User: My target is small ribosomal subunit protein bS16 from Poriferisphaera corsica: MVRLRLTRMGRTHSPYYRICAMDSRSARDSRAIEYLGQYDPCNKDEEKQINVNVERAQYWISVGAQPSETVASILKKAGVDPTPGKKA

My starting nanobody is: QVQLVETGGGLVQAGGSLRLSCATSGFTSSNSFMGWYRQAPGKERELVASINSYGETYYADSVKGRFTISRDNAKNTISLEMNSLKPDDTAVYYCNINPPGRRARSNWGQGTQVTVSS

A model of the two together, with the target as the first chain:
């Protein structure tokens, strides 16, 4: 099963996040398959909070990847329907 | 209109090196999530390396330690230095840029062929 989730990056009180596709059934747990973008909720410019490769995110959604609640919200803001299995 | 032009591909023997470059126009590279993907015949396009707006890099496990992505914001270019090339690295390599914001579109170059002979 592939999941789309955030991994924390950055400084302790100024974090940002990677948006990742990950295989949750890997023997090594949380092995990243693809880095899809970044999310910076601390950025004062709302337009700069989200950078995502929307085409690759849509691909993973179309093959049934399961986004976390936060990633689903990010994808909606970027114009991607986060429903697992949804075709573009 | 955004344009992405890849250069530096070619034929090289295993163990050799190549440096790919991607010139962008119409974007500010410093605020974008950028990367290199590759696609071999009959396979899905896969991420090779990326660099985000904070300068953080990511590498696929298959290329880690051999490939280096870099960005020159003054020239709006990204590069991929490829060392210790293997036949399995043979693919068309694509430059990718993703600007920030809502409804931002993913942008791709036309690709440059890299062929590694044994």

How does it sit?

Advisor: Numbering sequentially along each chain, CDR1 and CDR2 meet the target's strands around Tyr16, Tyr35 and Gln38. CDR3 follows target Glu47 to Asn53, while the framework reaches target Glu34, Glu55 and Arg56. All structures and binding effects here are computed, with no experimental measurements behind them.

User: What about p.Asn52Thr/p.Pro100Ile? In CDR2, Asn52 hydrogen-bonds to target Tyr16 and Tyr35; in CDR3, Pro100 grazes target Lys48 and its neighbors.

Advisor: This candidate ranks far lower than the template, meaning the best design so far. No reliable pose emerges, and neither edit can be singled out.

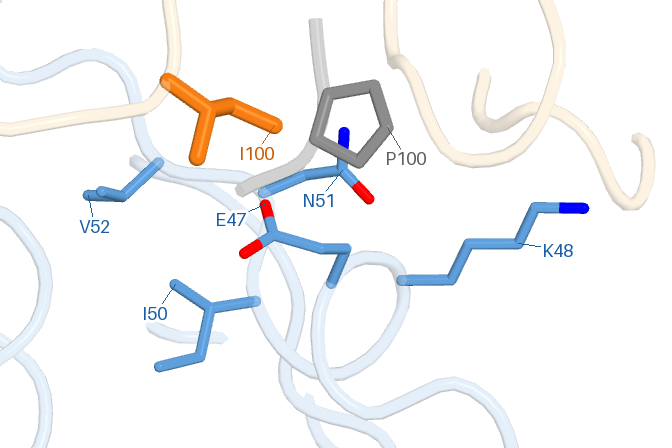
The p.Pro100Ile edit, overlaid on the earlier pose near target Lys48 and Asn51, with the old side chain gray, the new orange and target residues blue. The close-ups each come from a single predicted structure, whose polar contacts are dashed; the discussion ignores those that don't recur across predictions.

User: And p.Asn31Ile/p.Gly101Ala? Asn31 in CDR1 bonds through its backbone to target Asn51; Gly101 pairs backbones with target Glu47 and Ile50.

Advisor: The modelled interaction gets much weaker, with no dependable placement. Either edit might disturb those backbone bonds.

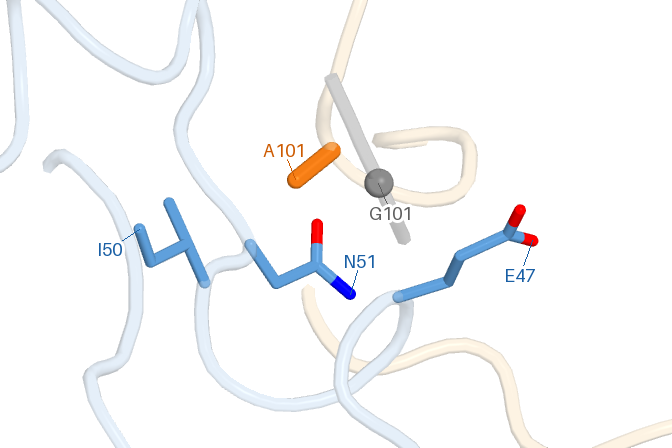
The p.Gly101Ala edit near target Glu47, Ile50 and Asn51.

User: Consider p.Phe33Lys/p.Tyr54Leu. Phe33 in CDR1 covers target Tyr35 to Gly37; Tyr54 in CDR2 lies against target Tyr16 and Gln38 and hydrogen-bonds to Asp40.

Advisor: That is expected to reduce affinity sharply. The pose is uncertain, perhaps because two aromatic packing surfaces disappear together.

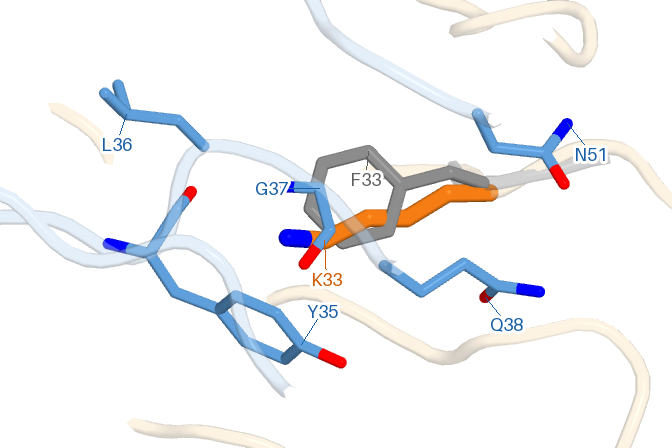
The p.Phe33Lys edit, overlaid on the earlier pose near target Tyr35 and Gly37.

User: What about p.Tyr58Trp/p.Gly101Thr? Tyr58 in CDR2 rests on target Tyr35, and Gly101 has its backbone pairing.

Advisor: It ranks about level, so the template stays. Trp58 still meets target Tyr35. Thr101 makes no lasting contact, but binder Asn98 gains hydrogen bonds to target Asn51 and Val52, possibly compensating.

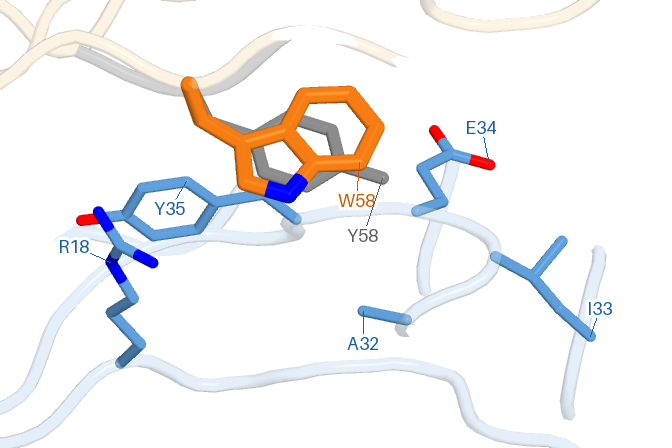
The p.Tyr58Trp edit near target Ile33 and Tyr35.

User: And p.Asn52Asp, at the residue bonded to target Tyr16 and Tyr35?

Advisor: The modelled interaction gets stronger, making this the template. Asp52 keeps the bond to target Tyr16 and forms a salt bridge with target Arg18, while binder Glu56 loses both partners. Position 52 seems the better place for that negative charge.

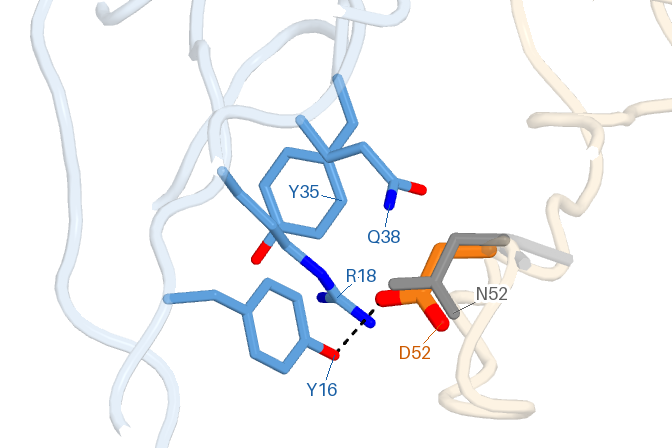
The p.Asn52Asp edit near target Tyr16 and Arg18.

User: What does p.Asn96Ile do? This CDR3 residue hydrogen-bonds to target Asn53.

Advisor: It ranks far lower and yields no trustworthy pose. Isoleucine's side chain cannot hydrogen-bond, so a polar partner probably matters here.

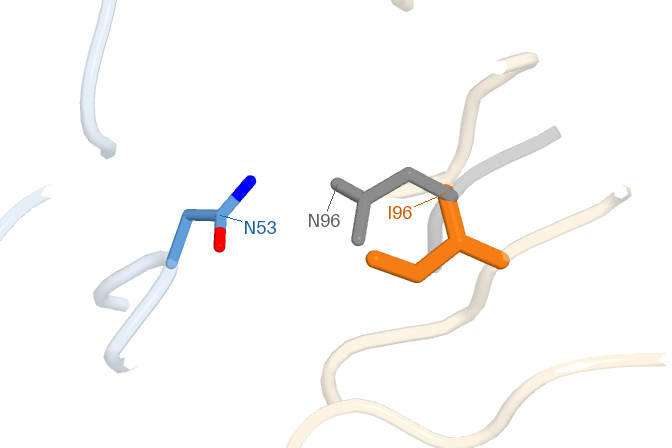
The p.Asn96Ile edit near target Asn53.

User: And p.Pro100Ile alone? The proline now rests against target Lys48.

Advisor: The modelled interaction gets weaker. Ile100 touches target Lys48 and Asn51, but binder Asn31 loses its backbone bond to the latter. Proline's rigidity may help shape the loop.

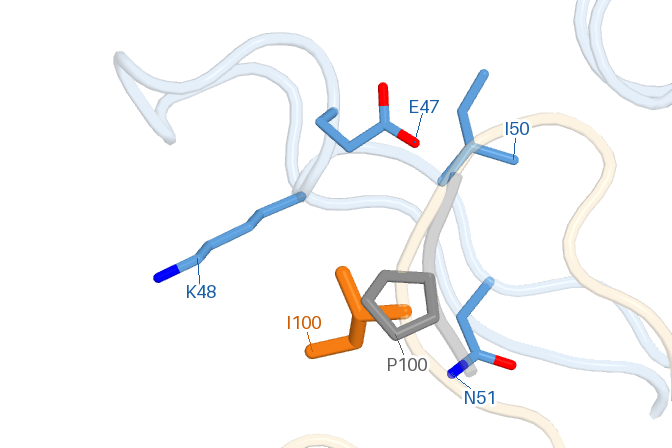
The p.Pro100Ile edit near target Lys48 and Asn51.

User: Take p.Asn31Asp/p.Tyr58Trp. Asn31's backbone bonds to target Asn51, and Tyr58 contacts target Tyr35.

Advisor: This pair is expected to enhance affinity and becomes the template. Asp31 keeps the backbone bond, while Trp58 spans target Ile33 and Tyr35. The broader ring may help, though neither edit is isolated.

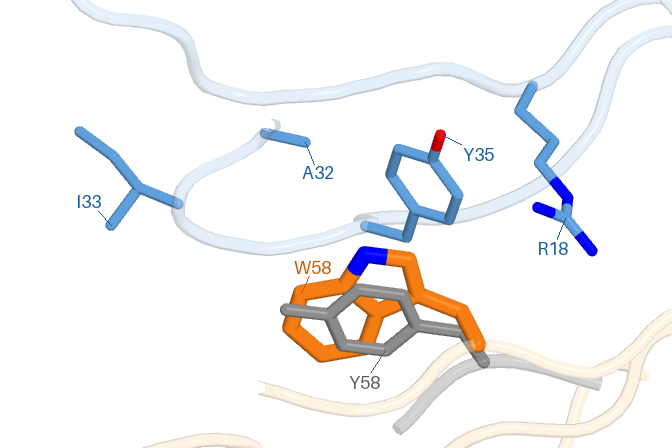
The p.Tyr58Trp edit near target Ile33 and Tyr35.

User: How about p.Phe33Ile? The ring touches target Tyr35, Leu36, Gly37 and Asn51.

Advisor: Predicted affinity is essentially unchanged, and the template stays. Ile33 trades target Leu36 for Gln38. Binder Asp31 gains a salt bridge with target Lys48, while binder Ser53 loses a backbone bond. An aromatic ring appears dispensable here.

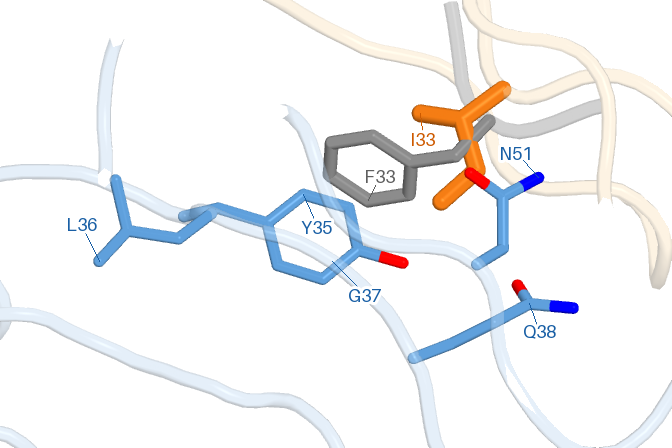
The p.Phe33Ile edit near target Tyr35, Gly37 and Gln38.

User: And p.Pro100Gln/p.Gly101Arg? Pro100 contacts target Lys48; Gly101 pairs with target Glu47 and Ile50.

Advisor: The candidate ranks much lower. Gln100 bonds to the backbone of target Lys48, but Arg101 only skims the surface, and binder Arg102 takes over the pairing. This apparent loop shift may explain why binder Asp31 and Tyr37 lose hydrogen bonds.

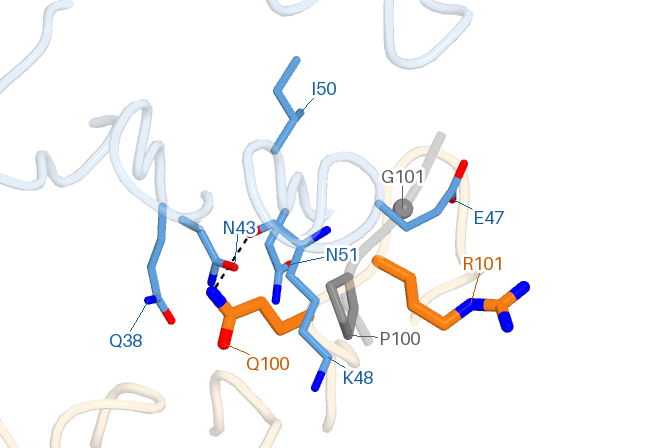
The p.Pro100Gln/p.Gly101Arg edits near target Glu47, Lys48 and Ile50.

User: What about p.Phe33Ile/p.Ser53Asn? Phe33 covers the strand at target Tyr35; Ser53 in CDR2 bonds to target Gln38 through backbone and side chain.

Advisor: It ranks higher and becomes the template. Ile33 contacts target Tyr35, Gly37 and Asn51, and binder Asn53 keeps a side-chain bond to target Gln38. Binder Asp31 and Glu44 gain salt bridges with target Lys48 and Arg56, respectively. Since p.Phe33Ile alone is neutral, the gain likely comes from the asparagine or the combination.

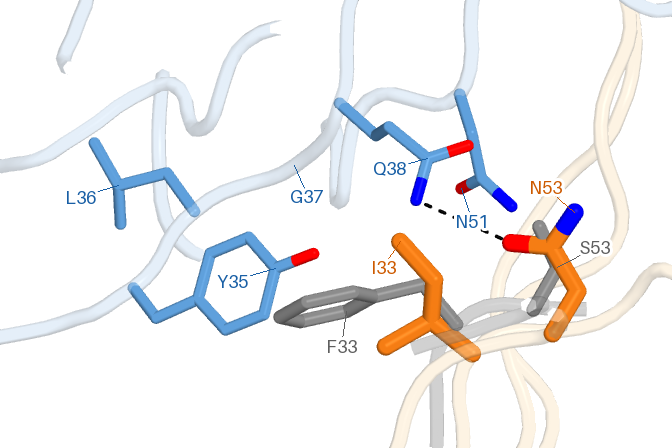
The p.Phe33Ile/p.Ser53Asn edits near target Tyr35, Gly37 and Gln38.

User: Consider p.Trp58Tyr/p.Pro100Ile. Trp58 now covers target Arg18 and Ala32 to Tyr35; Pro100 touches target Lys48 and Asn51.

Advisor: A large reduction in affinity is expected. Ile100 keeps those contacts, while Tyr58 exchanges broad packing for bonds to the backbone of target Ala32 and Ile33. Binder Lys64 also nears the like-charged target Arg31. Both edits may contribute.

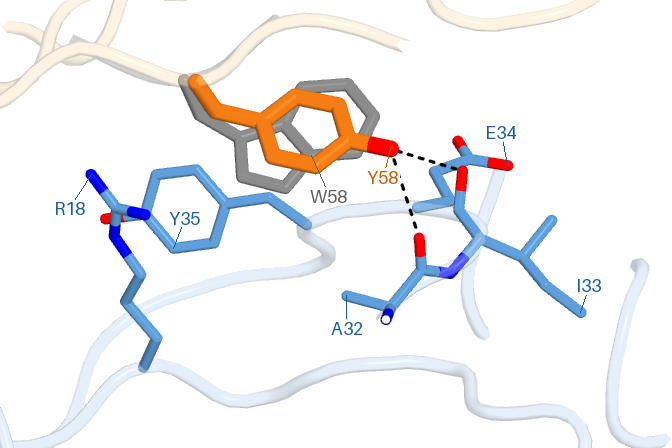
The p.Trp58Tyr edit near target Arg18 and Ala32 to Tyr35.

User: And p.Tyr54Asp/p.Pro100Asn? Tyr54 contacts target Tyr16 and Asp40; Pro100 meets target Lys48 and Asn51.

Advisor: The modelled interaction gets far weaker, without a convincing pose. Repulsion between Asp54 and target Asp40 is plausible, as is a cost from losing proline.

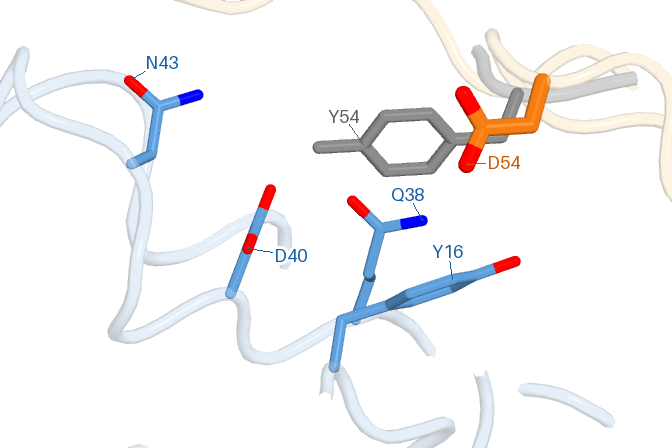
The p.Tyr54Asp edit, overlaid on the earlier pose near target Tyr16 and Asp40.

User: What about p.Arg105Tyr? This CDR3 arginine only brushes target Val54 and Ala78.

Advisor: It ranks far lower. Tyr105 finds no stable contact, and framework Glu44 and Arg45 lose their bonds to target Arg56. The arginine's own contacts don't explain this; its role may be indirect.

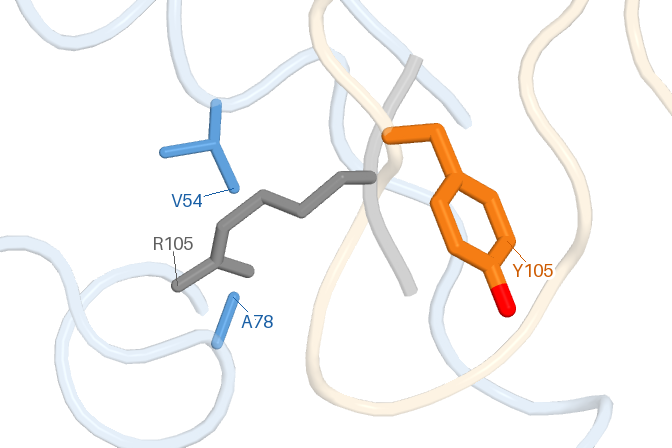
The p.Arg105Tyr edit near target Val54 and Ala78.

User: And p.Gly101Tyr/p.Ser106Asp? Gly101 pairs with target Glu47 and Ile50; Ser106 in CDR3 hydrogen-bonds to target Asn53.

Advisor: These edits are expected to reduce affinity. Tyr101 hardly reaches target Glu47, and Asp106 has no consistent partner. Either loss of hydrogen bonding could be responsible.

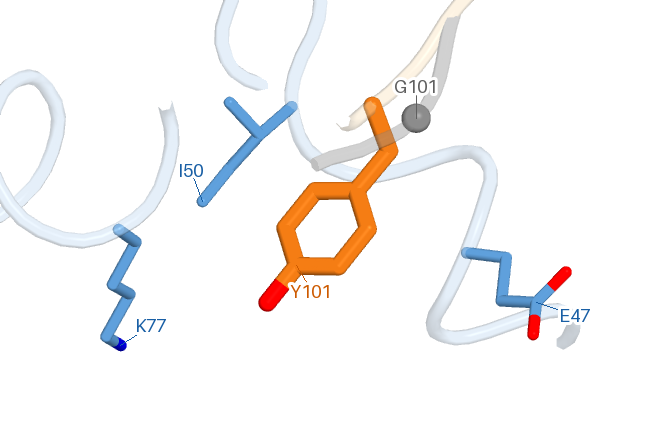
The p.Gly101Tyr edit near target Glu47 and Ile50.

User: How does p.Ile33Pro/p.Tyr54Thr fare? Ile33 touches target Tyr35, Gly37 and Asn51; Tyr54 meets target Tyr16 and Asp40.

Advisor: It ranks lower and adopts a different pose. Pro33 lies against target Ala32, Ile33 and Tyr35, and Thr54 against target Arg31. The replaced side chains probably help position the nanobody.

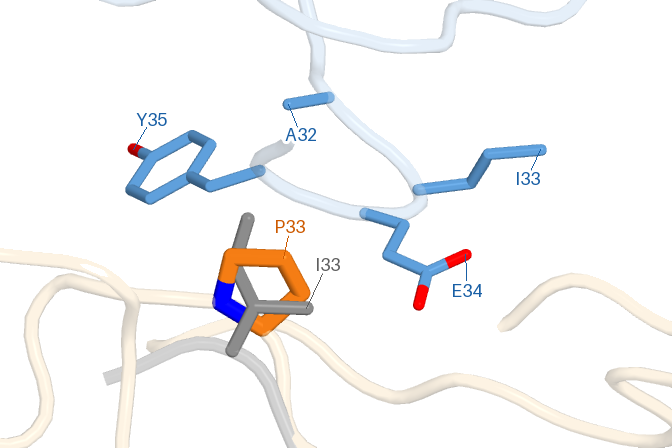
The p.Ile33Pro edit near target Ala32 to Tyr35, with the old binder overlaid on the new pose.

User: Take p.Asp31Asn/p.Pro100Val. Asp31 forms a salt bridge with target Lys48; Pro100 touches that lysine and target Asn51.

Advisor: The modelled interaction weakens greatly. Asn31 merely grazes target Asn51, and Val100 contacts only that residue. Both let go of target Lys48, a likely cause.

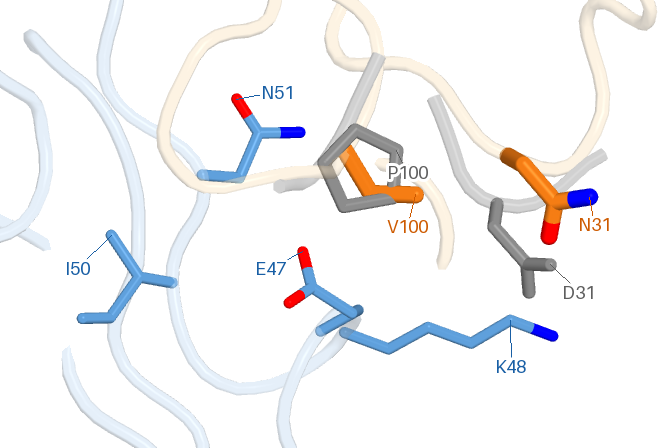
The p.Asp31Asn/p.Pro100Val edits near target Lys48 and Asn51.

User: And p.Asp31Glu/p.Glu56Ile? Asp31 pairs with and lies against target Lys48; Glu56 in CDR2 rests on target Met9.

Advisor: This one ranks lower. Glu31 keeps the salt bridge without the packing, and Ile56 makes only marginal contact with target Met9, Tyr16 and Arg18. Retaining the charge at 31 seems insufficient to preserve the fit.

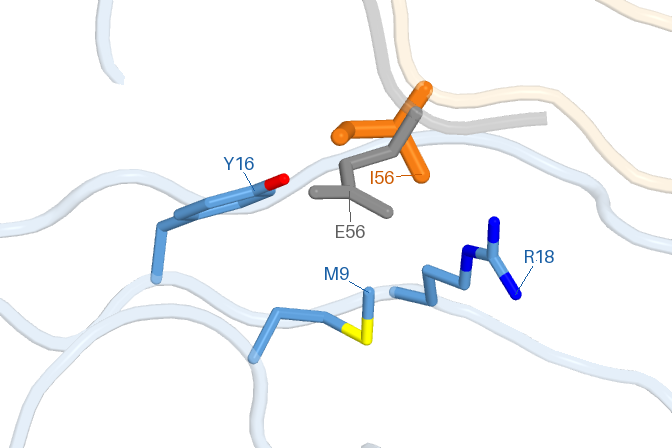
The p.Glu56Ile edit near target Met9, Tyr16 and Arg18.

User: What about p.Asp31Asn/p.Ser106Arg? Asp31 bridges to target Lys48, and Ser106 bonds to target Asn53.

Advisor: It is expected to reduce affinity substantially. Asn31 still touches target Lys48 but cannot form a salt bridge, Arg106 scarcely meets target Glu55, and binder Glu44 loses its bridge to target Arg56. These polar losses may add up.

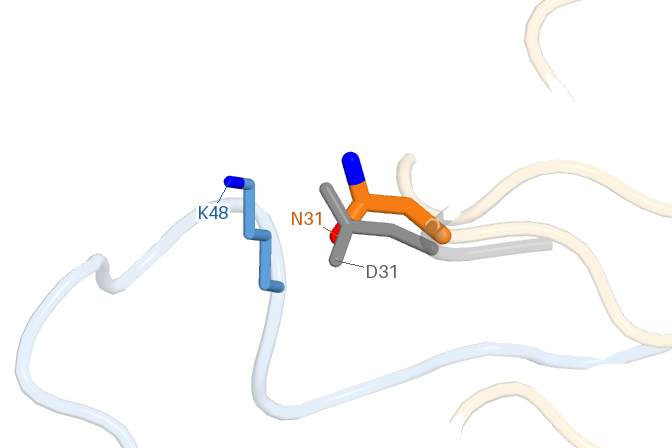
The p.Asp31Asn edit near target Lys48.

User: Which design is best overall?

Advisor: The one carrying p.Asn31Asp/p.Phe33Ile/p.Asn52Asp/p.Ser53Asn/p.Tyr58Trp ranks far higher than the start, with a confidently predicted interface: QVQLVETGGGLVQAGGSLRLSCATSGFTSSDSIMGWYRQAPGKERELVASIDNYGETWYADSVKGRFTISRDNAKNTISLEMNSLKPDDTAVYYCNINPPGRRARSNWGQGTQVTVSS

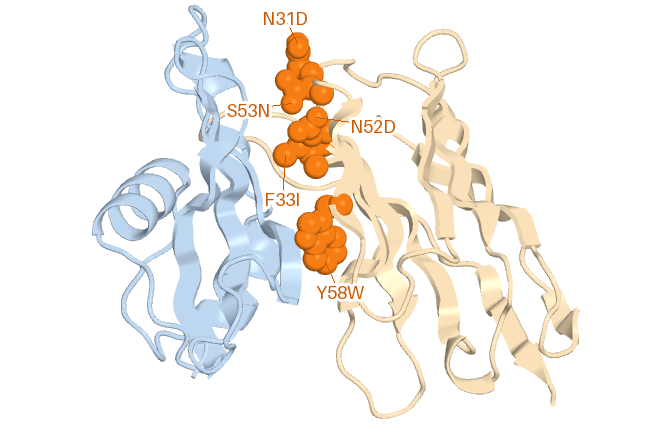
The final complex, with the target pale blue, the binder pale orange and side chains differing from the start as orange spheres.

User: What does this target want from a binder?

Advisor: The predictions favor aspartate at binder position 52, near target Tyr16 and Arg18, and polar Asn96 facing target Asn53, both supported by single edits. Paired edits suggest Asp31 against target Lys48, a broad Trp58 over the target's Tyr35 strand, Tyr54 beside target Asp40, and small polar residues at 53 and 106. Position 33 accepts either isoleucine or phenylalanine.

They also favor keeping binder Pro100, Arg105 and the framework contacts around target Arg56. Gly101 provides backbone pairing, though one threonine candidate holds level. The changes to avoid are replacing Pro100, making position 96 hydrophobic and, less certainly, putting long or bulky side chains at 101, neutralizing Asp31 or removing the ring at 54.